The target was a CMP/dCMP-type deaminase domain-containing protein from Actinomycetota.

Target sequence: MSTAGRAPQRTDWDRYFLNLARETATRSNCVRRQHGSVIVKNRRIRSTGYNGPPSGHPHCSDGGCPRAQSETPSGWAYDACVAIHAEANAILYSSPEEREGATIYITGVPCFGCAKLIANSGIEEVVAEGETYGDWDRVYNFLLNSQVRVRLL

Starting antibody Fv, numbered sequentially along each chain: VH: EVQLVESGGALVQPGRSLRLSCAASGFTFEDDNMHWVRQAPGKGLEWVSGIRVNNRPIGYADSVKGRFTISRDNAKNSLYLQVNSLRAEDTALYYCVKEFIIYDFSEKKDIKDVYWGQGTLVTVSS VL: DIVMTQFPLSLPVTPGEPASISCRSSQSLLKRGWGNLLDWYLQKPGQSPQLLIYLASNRASGVPDRFSGSGSGTDFTLKISRVEAEDVGVYYCMQSRKGRTFGQGTRLEIK

This is the structural model for those sequences.
């Protein structure tokens, strides 16, 4: 078969936007994990987010995150962390119209709290990467039952 | 075994109110949608309202909007429908419906299940 | 609101023969990542409805393979390859793209 006239091999759209979410994650000052998210509609980014403390709080590297200063094992004392998740920030700083029917790309799988935000946001699809956790099936199926399609890359 | 038992249906005069209940049992899950669907005698099915596990209503049929309120209590595995300002056309058998979808990771496909109760009869007659 | 229209409304069938029921929606039921948000239900005489087909073409658990669903967008079909006596009842399509809406029903009867 001839290769004449073939278009150049391009990164598929999912990998492209997930890579942009990873680049967004590089702005995070969290000492434990850096996460990024982008909201996409009609192949255009509508919002970005990375995890970090609320506006006006000290950065985690400056001692603004109680979990960053503690010896607590990962997964313990969730309520002690003041950081807002990447996907929550992406949703918060988008307009409802821009996120209606959109896809959210996340560099990690969302927790149940963020899944609730996604389910109520008008977003119709989640594309995520990263390790799953013990309660992930519950979160996955919660999103499906909210008519939010979930894809893990 | 999933079971849905509706209650609260009665014979009432127009303009009155009822509270319909549905007790669900035989499962341990939480990530579902629940609905009320009604069927007038000799007629077809009409979706009335639905509610997600996070207590957010999916919506209401236009014929009941403003008069009916759906709610659920996940701790009691119960679904409710407050039916106000009842009219003759609200006469129907009211079904409790539980639906959920799970993703089968090994078969890479969605699996949908839907369970129906036996219904509770509401008759609105002067 | 999405209007669902079924035809025929009455379908007499000889046992062993095929049957076909059509459902049309006033708006596309296609949703990205999901396919078509269209289900088929059967209500046998004196019983609650039961799910037959979901997402236009997937058979629900326990449904015989003589039932099949097809279609896309606004036009959908339920086929029964060989009608049996137990298939008697009223068939409903239902959209789940925006809220829920049932078709009027198709009464399948044995001649």
């Amino acid at each position: 078969m001839s290769t004449a006239g073939r278009a150049p091999q391009r990164t598929d759209w999912d990998r492209y936007f997930l890579n942009l979410a990873r680049e967004t994650a590089t702005r995070s000052n969290c000492v434990r994990r850096q996460h990024g998210s982008v909201i996409v509609k009609n192949r255009r980014i509508r919002s970005t987010g990375y995890n970090g403390p609320p506006s006006g709080h000290p950065h985690c590297s400056d001692g603004g995150c109680p979990r960053a200063q503690s010896e607590t094992p990962s997964g313990w004392a969730y309520d002690a962390c003041v950081a807002i998740h990447a996907e929550a920030n992406a949703i918060l700083y988008s307009s409802p119209e821009e996120r209606e029917g959109a896809t959210i790309y996340i560099t990690g799988v969302p927790c149940f709290g963020c899944a609730k935000l996604i389910a109520n946001s008008g977003i119709e699809e989640v594309v995520a990467e990263g390790e799953t956790y013990g309660d992930w099936d519950r979160v996955y199926n919660f999103l499906l039952n909210s008519q939010v399609r979930v894809r893990l890359l | 075994e999933v079971q849905l038992v509706e209650s609260g249906g009665a014979l009432v005069q127009p303009g009155r109110s009822l509270r319909l209940s549905c007790a669900a049992s035989g499962f341990t899950f939480e990530d579902d949608n629940m609905h009320w669907v009604r069927q007038a005698p000799g007629k077809g099915l009409e979706w009335v309202s639905g509610i997600r596990v996070n207590n957010r209503p999916i919506g209401y049929a236009d014929s009941v909007k403003g008069r009916f309120t759906i709610s659920r209590d996940n701790a009691k595995n119960s679904l409710y429908l407050q039916v106000n300002s009842l009219r003759a056309e609200d006469t129907a058998l009211y079904y409790c419906v539980k639906e959920f979808i799970i993703y089968d990771f090994s078969e890479k496909k969605d699996i949908k299940d839907v369970y129906w109760g036996q219904g509770t009869l509401v008759t609105v007659s002067s | 609101d999405i209007v669902m229209t079924q035809f025929p409304l009455s379908l007499p069938v000889t046992p062993g023969e095929p049957a076909s029921i059509s459902c049309r929606s006033s708006q596309s039921l296609l949703k990205r990542g999901w396919g078509n948000l269209l289900d088929w239900y059967l209500q046998k005489p004196g019983q609650s409805p039961q799910l037959l087909i979901y997402l236009a073409s997937n058979r629900a658990s326990g449904v015989p393979d003589r039932f099949s669903g097809s279609g896309s967008g606004t036009d959908f079909t339920l086929k029964i390859s060989r009608v049996e006596a137990e298939d008697v009842g009223v068939y409903y399509c239902m959209q789940s793209r925006k809220g829920r809406t049932f078709g009027q029903g198709t009464r399948l009867e044995i001649k």

All structures and binding effects described here were computed, not measured.

## Candidate 1

Heavy-chain Arg56→Asn and Asp110→Ser, with light-chain Arg100→Lys, sharply decreased predicted affinity. In the parent, the starting design, Arg56 in CDR-H2 hydrogen-bonded to target Asn120, and Asp110 in CDR-H3 formed a salt bridge with target Arg149. Shorter, neutral replacements may have sacrificed both, but the complex could not be modelled reliably.

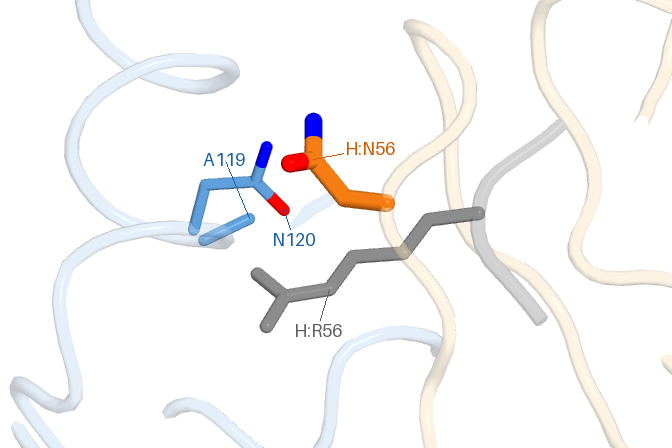
Heavy-chain Arg56→Asn near target Ala119 and Asn120, with the old side chain gray, the new one orange and target residues blue. In every panel, a dashed line is a polar contact in that particular model; some don't hold up in repeat predictions, and the text doesn't count them.

## Candidate 2

Relative to the parent, heavy-chain Glu99→His with light-chain Ser96→Met made the predicted interaction much weaker. Glu99 had only grazed target Asn145, while Ser96 in CDR-L3 made a backbone hydrogen bond to target Gln147. Methionine might have crowded that spot, though no dependable structure emerged to show it.

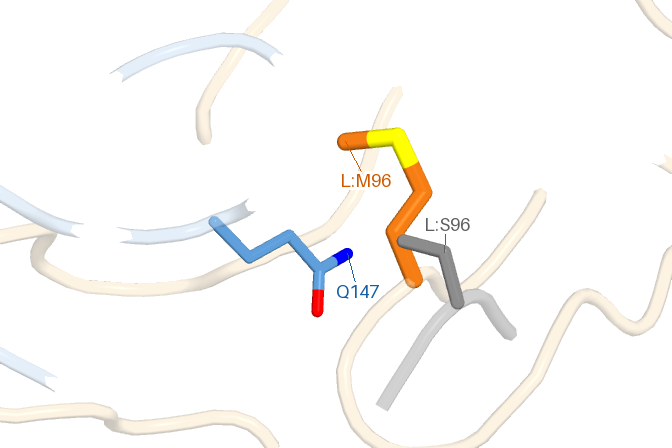
Light-chain Ser96→Met beside target Gln147.

## Candidate 3

With heavy-chain Phe100→Ala and Ile101→Gly and light-chain Leu37→Trp, the binder was predicted to be looser than the parent. Gly101 kept the backbone hydrogen bond to target Asn145 but lacked isoleucine's packing against target Leu144 and Asn145, a plausible cost. The other two positions remained marginal, and the salt bridge to target Arg149 disappeared.

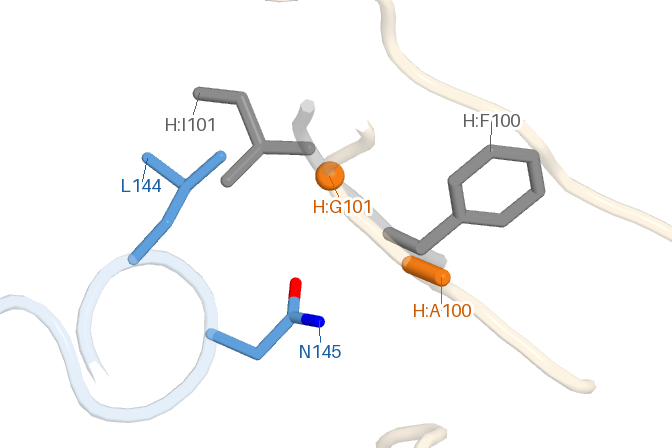
Heavy-chain Ile101→Gly and Phe100→Ala near target Leu144 and Asn145.

## Candidate 4

Predicted affinity fell steeply with heavy-chain Asp31→Tyr and Ile101→Ser. Asp31 in CDR-H1 had lain against target Phe142, its backbone bonded to target Asn145. Tyrosine added bulk there, while serine offered little nonpolar surface to target Leu144. Without a trustworthy model, either remained a possible cause.

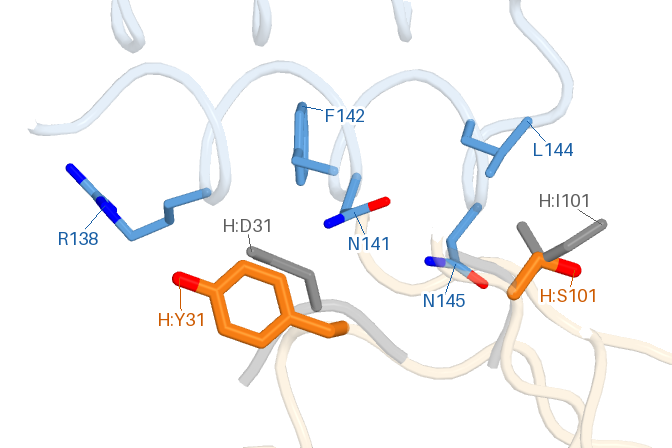
Heavy-chain Asp31→Tyr and Ile101→Ser near target Phe142, Leu144 and Asn145.

## Candidate 5

Heavy-chain Asp31→Glu, Val53→Asn and Tyr103→Val made the modelled interaction far weaker than the parent's. Asp31 and Val53 had both touched target Phe142, and Tyr103 had rested against target Tyr140. A more polar residue at 53 and a missing ring at 103 could have eroded this packing, but the binder's placement was uncertain.

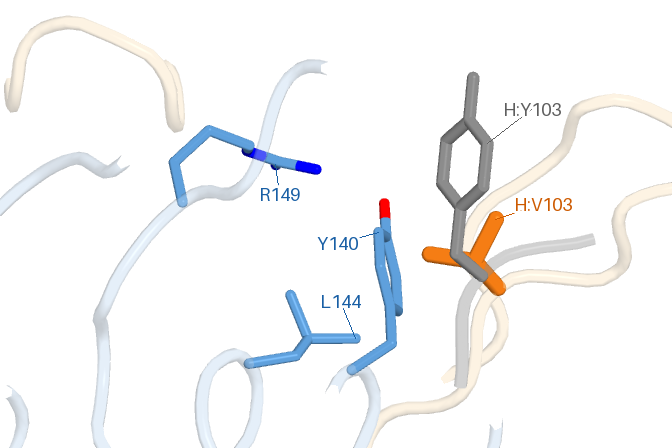
Heavy-chain Tyr103→Val near target Tyr140, Leu144 and Arg149.

## Candidate 6

Heavy-chain Asp31→Asn with light-chain Gly33→Arg left the binder on par with the parent in prediction. Asn31 traded the bond to target Asn145 for one to the backbone of target Arg138. Arg33 in CDR-L1 gained packing and a salt bridge with target Glu125, but approached the like charge of target Arg151. Gains and costs may have cancelled.

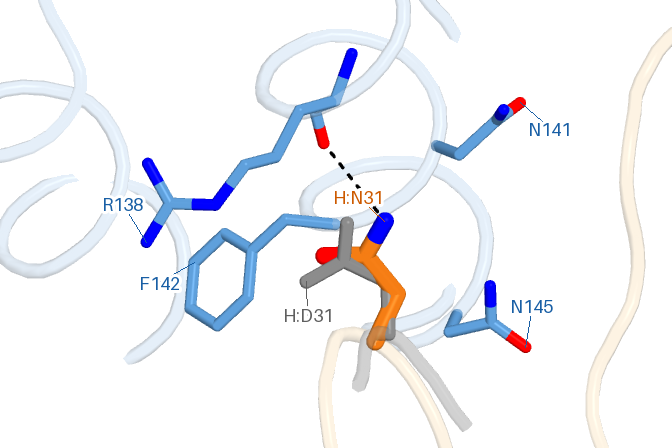
Heavy-chain Asp31→Asn among target Arg138, Asn141, Phe142 and Asn145.

## Candidate 7

Heavy-chain Tyr103→Phe and Asp110→Pro, with light-chain Arg97→Tyr, greatly decreased predicted affinity. Phenylalanine preserved the ring that had met target Tyr140, whereas proline removed the charge facing target Arg149 and could have constrained CDR-H3. Arg97 had been peripheral. No reliable binding mode was found, leaving the cause open.

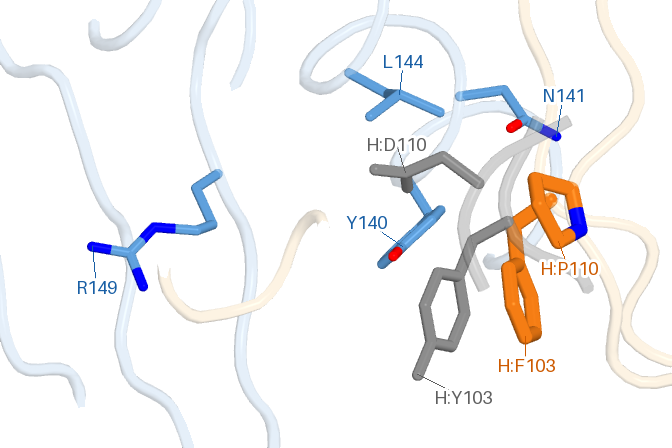
Heavy-chain Tyr103→Phe and Asp110→Pro near target Tyr140 and Arg149.

## Candidate 8

Against the parent, heavy-chain Asn54→Gly, Phe105→Leu and Asp110→Trp made the predicted interaction much weaker. Asn54 had contacted target Phe142, and Phe105 target Tyr140. The swaps shrank both side chains and placed a large ring where the salt bridge to target Arg149 had been. The resulting model was too uncertain to interpret.

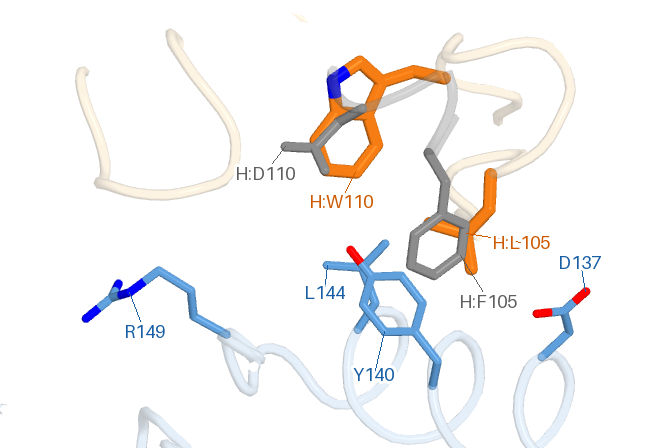
Heavy-chain Phe105→Leu and Asp110→Trp near target Tyr140, Leu144 and Arg149.

## Candidate 9

The binder carrying heavy-chain Phe100→Gly and Asp110→Pro was expected to be looser than the parent. Position 100 still only skimmed target Asn145, while Pro110 gave up the salt bridge without a lasting replacement. Light-chain Lys31 and Arg32 also lost contacts, so the effects may have spread beyond CDR-H3.

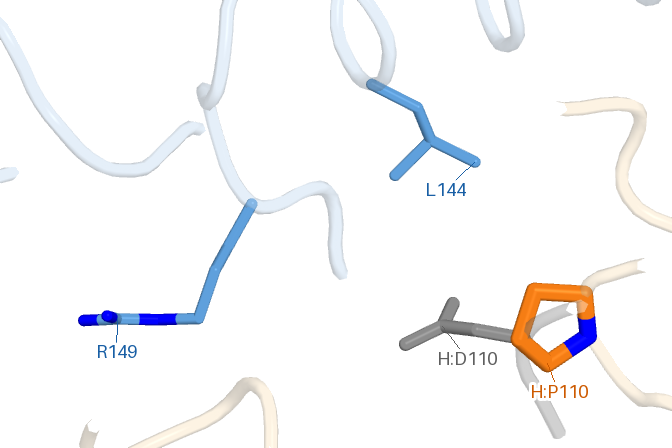
Heavy-chain Asp110→Pro near target Leu144 and Arg149.

## Candidate 10

Predicted affinity dropped sharply with heavy-chain Glu30→Gln and light-chain Ser96→Arg and Arg100→Lys. Neutral Gln30 exchanged a salt bridge with target Arg138 for a hydrogen bond to target Asn141. Arg96 lost the backbone bond to target Gln147, and Lys100 made no persistent contact. Either lost bond could have mattered.

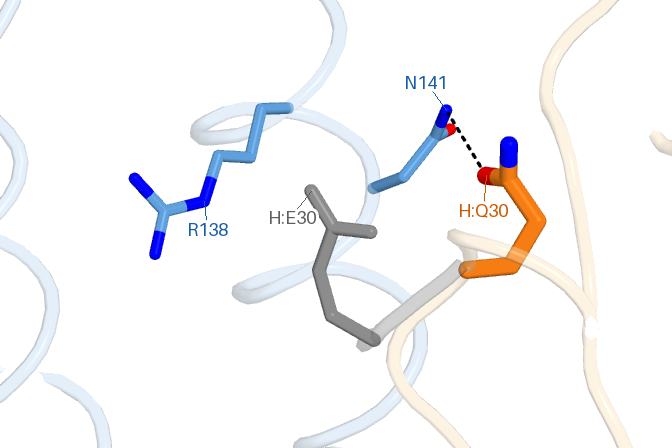
Heavy-chain Glu30→Gln near target Arg138 and Asn141.

## Candidate 11

Heavy-chain Arg56→Lys with light-chain Arg32→Lys made the predicted interaction neither stronger nor weaker than the parent's. Lys56 lost the hydrogen bonds to target Asn120. Lys32 lost those to target Gly101 and Thr103 but kept the salt bridge with target Glu125. The lost bonds therefore seemed dispensable, at least with both positive charges retained.

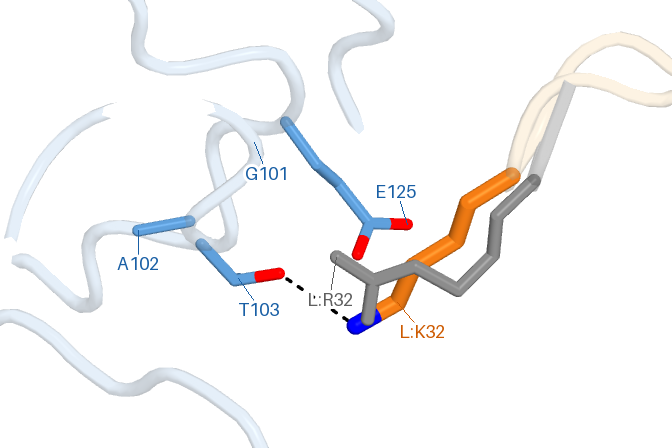
Light-chain Arg32→Lys near target Gly101, Thr103 and Glu125.

## Candidate 12

With light-chain Gly33→Leu and Arg100→Tyr, the binder was predicted to be tighter, and it became the parent. Leu33 retained the backbone hydrogen bond to target Arg149 and added packing against that residue and target Glu125. Charged side chains have nonpolar stems, which leucine could cover without bringing another positive charge near target Arg151.

Tyr100 made no stable contact, but heavy-chain Arg52 gained a hydrogen bond to target Gln147 as light-chain Lys31 and Arg32 lost contacts. Neither swap could be credited alone.

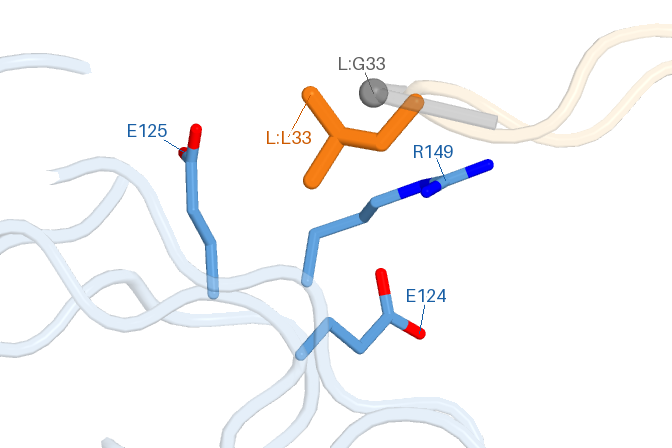
Light-chain Gly33→Leu beside target Glu124, Glu125 and Arg149.

## Candidate 13

Heavy-chain Ile101→Leu and Asp110→Ile increased predicted affinity, and both were carried into the next parent. Leu101 preserved the packing against target Leu144 and the backbone bond to target Asn145. Ile110 surrendered the salt bridge to target Arg149 and settled against Leu144 too. Covering that leucine may have been worth more than the ion pair, since charged groups pay a price for shedding water.

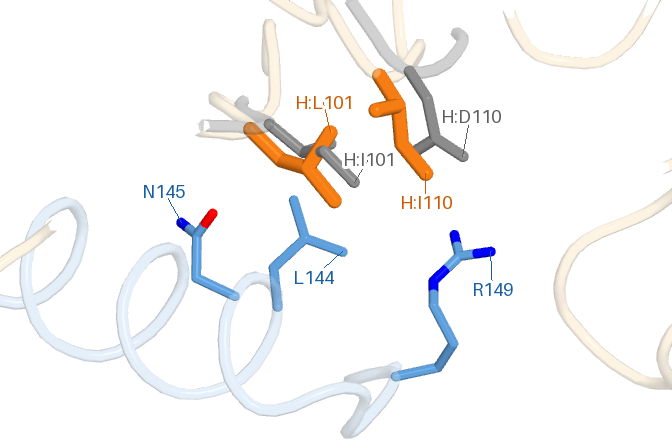
Heavy-chain Ile101→Leu and Asp110→Ile near target Leu144, Asn145 and Arg149.

## Candidate 14

Relative to this parent, heavy-chain Glu99→Leu with light-chain Trp34→Gln weakened the predicted interaction. Tryptophan's broad ring had spanned target Leu144, Gln147 and Arg149. Glutamine reached only Gln147, and a new hydrogen bond to its backbone apparently did not compensate. Leu99 sat clear of the target, and several heavy-chain polar contacts vanished, including Glu30's salt bridge.

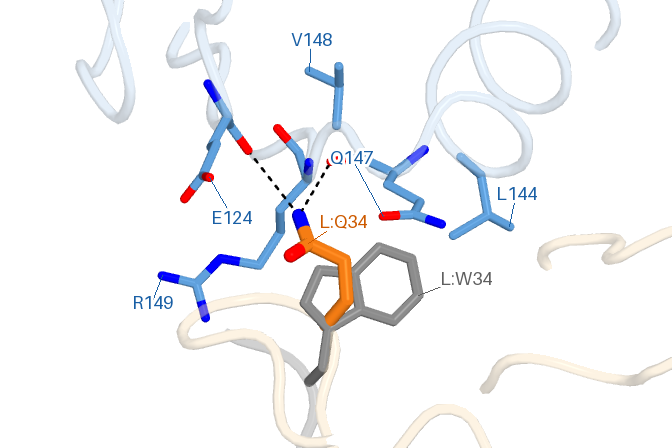
Light-chain Trp34→Gln near target Leu144, Gln147 and Arg149.

## Candidate 15

Heavy-chain Phe105→Leu with light-chain Leu33→Gln gave a binder predicted to be far looser than the parent. Phe105 had covered target Asp137 and Tyr140, but leucine merely brushed Asp137. Gln33 kept the same partners as leucine, though with a more polar side chain. Losing the aromatic contact was the more visible explanation, but it was not tested alone.

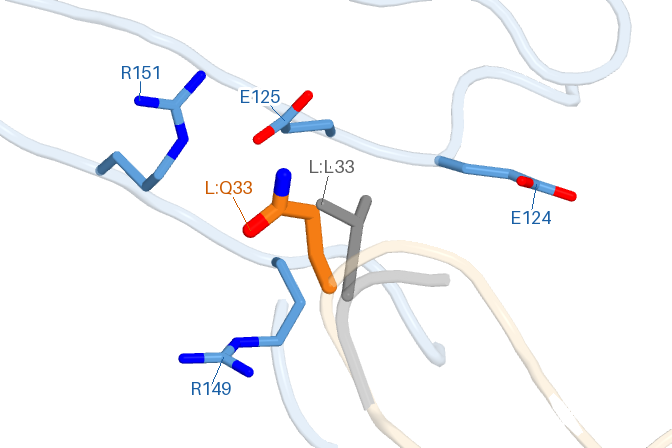
Light-chain Leu33→Gln near target Glu125, Arg149 and Arg151.

## Candidate 16

Heavy-chain Arg56→Glu and Tyr103→Ala decreased predicted affinity. Position 56 was only loosely near target Asn120 before and after the charge reversal. Ala103 still touched target Tyr140 and kept its backbone bond to target Asn141, but a methyl group buries much less surface than a ring. Heavy-chain Phe105 also slipped away from target Asp137, suggesting poorer packing along this helix.

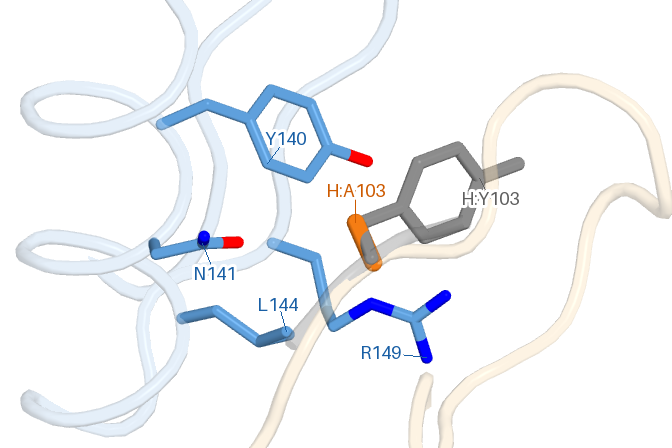
Heavy-chain Tyr103→Ala near target Tyr140 and Asn141.

## Candidate 17

Heavy-chain Asn55→Leu and Phe100→Leu, with light-chain Arg32→Lys, made the predicted interaction stronger than the parent's, and all were kept. The salt bridge from position 32 moved from target Glu125 to Glu124, which light-chain Leu33 now also touched. Leu55 stayed off the target and Leu100 remained marginal. Arg32→Lys had also appeared in the unchanged outcome of candidate 11, and the contacts did not fully explain this gain.

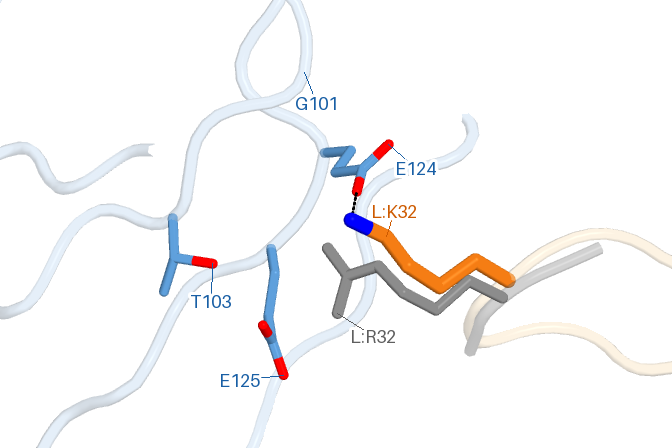
Light-chain Arg32→Lys near target Glu124 and Glu125.

## What the predictions favored

Candidate 17 was the best design overall, with a confidently modelled interface and far better predicted binding than the start. It carried heavy-chain Asn55→Leu, Phe100→Leu, Ile101→Leu and Asp110→Ile, and light-chain Arg32→Lys, Gly33→Leu and Arg100→Tyr.

Final sequence: VH: EVQLVESGGALVQPGRSLRLSCAASGFTFEDDNMHWVRQAPGKGLEWVSGIRVNLRPIGYADSVKGRFTISRDNAKNSLYLQVNSLRAEDTALYYCVKELLIYDFSEKKIIKDVYWGQGTLVTVSS VL: DIVMTQFPLSLPVTPGEPASISCRSSQSLLKKLWGNLLDWYLQKPGQSPQLLIYLASNRASGVPDRFSGSGSGTDFTLKISRVEAEDVGVYYCMQSRKGYTFGQGTRLEIK

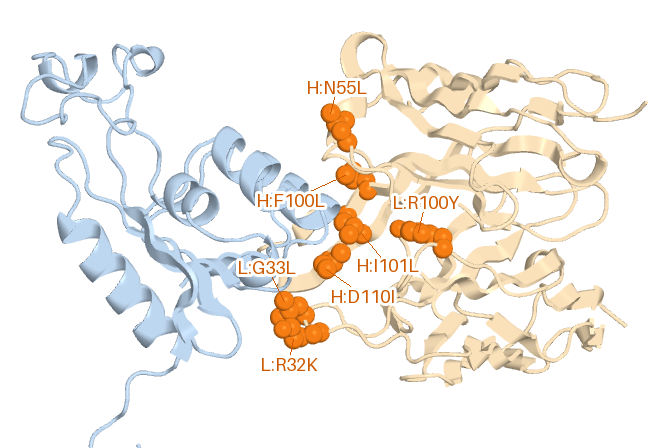
The final complex, with the target pale blue, the binder pale orange and side chains differing from the start as orange spheres.

The predictions favored nonpolar cover over the target's helix around Leu144 and the nearby strands. Heavy-chain Leu101 and Ile110 and light-chain Trp34 surrounded target Leu144, while light-chain Leu33 lay against target Glu125 and Arg149. Aromatic rings at heavy-chain 103 and 105 suited target Tyr140, and heavy-chain Val53 covered target Phe142.

Polar contacts framed this packing. Acidic heavy-chain residues 30 and 31 met target Arg138, and a basic light-chain residue 32 met target Glu124 or Glu125. Heavy-chain Arg52 and light-chain Lys31 hydrogen-bonded to target Gln147. Backbone bonds from heavy-chain 101 and 103 and light-chain 33 held target Asn145, Asn141 and Arg149, respectively.

The predictions argued against small residues at heavy-chain 100 and 101, proline at heavy-chain 110, bulky residues at light-chain 96, and removing the rings at heavy-chain 103 and 105 or light-chain 34. Because every candidate combined swaps, these preferences remained inferences about individual positions.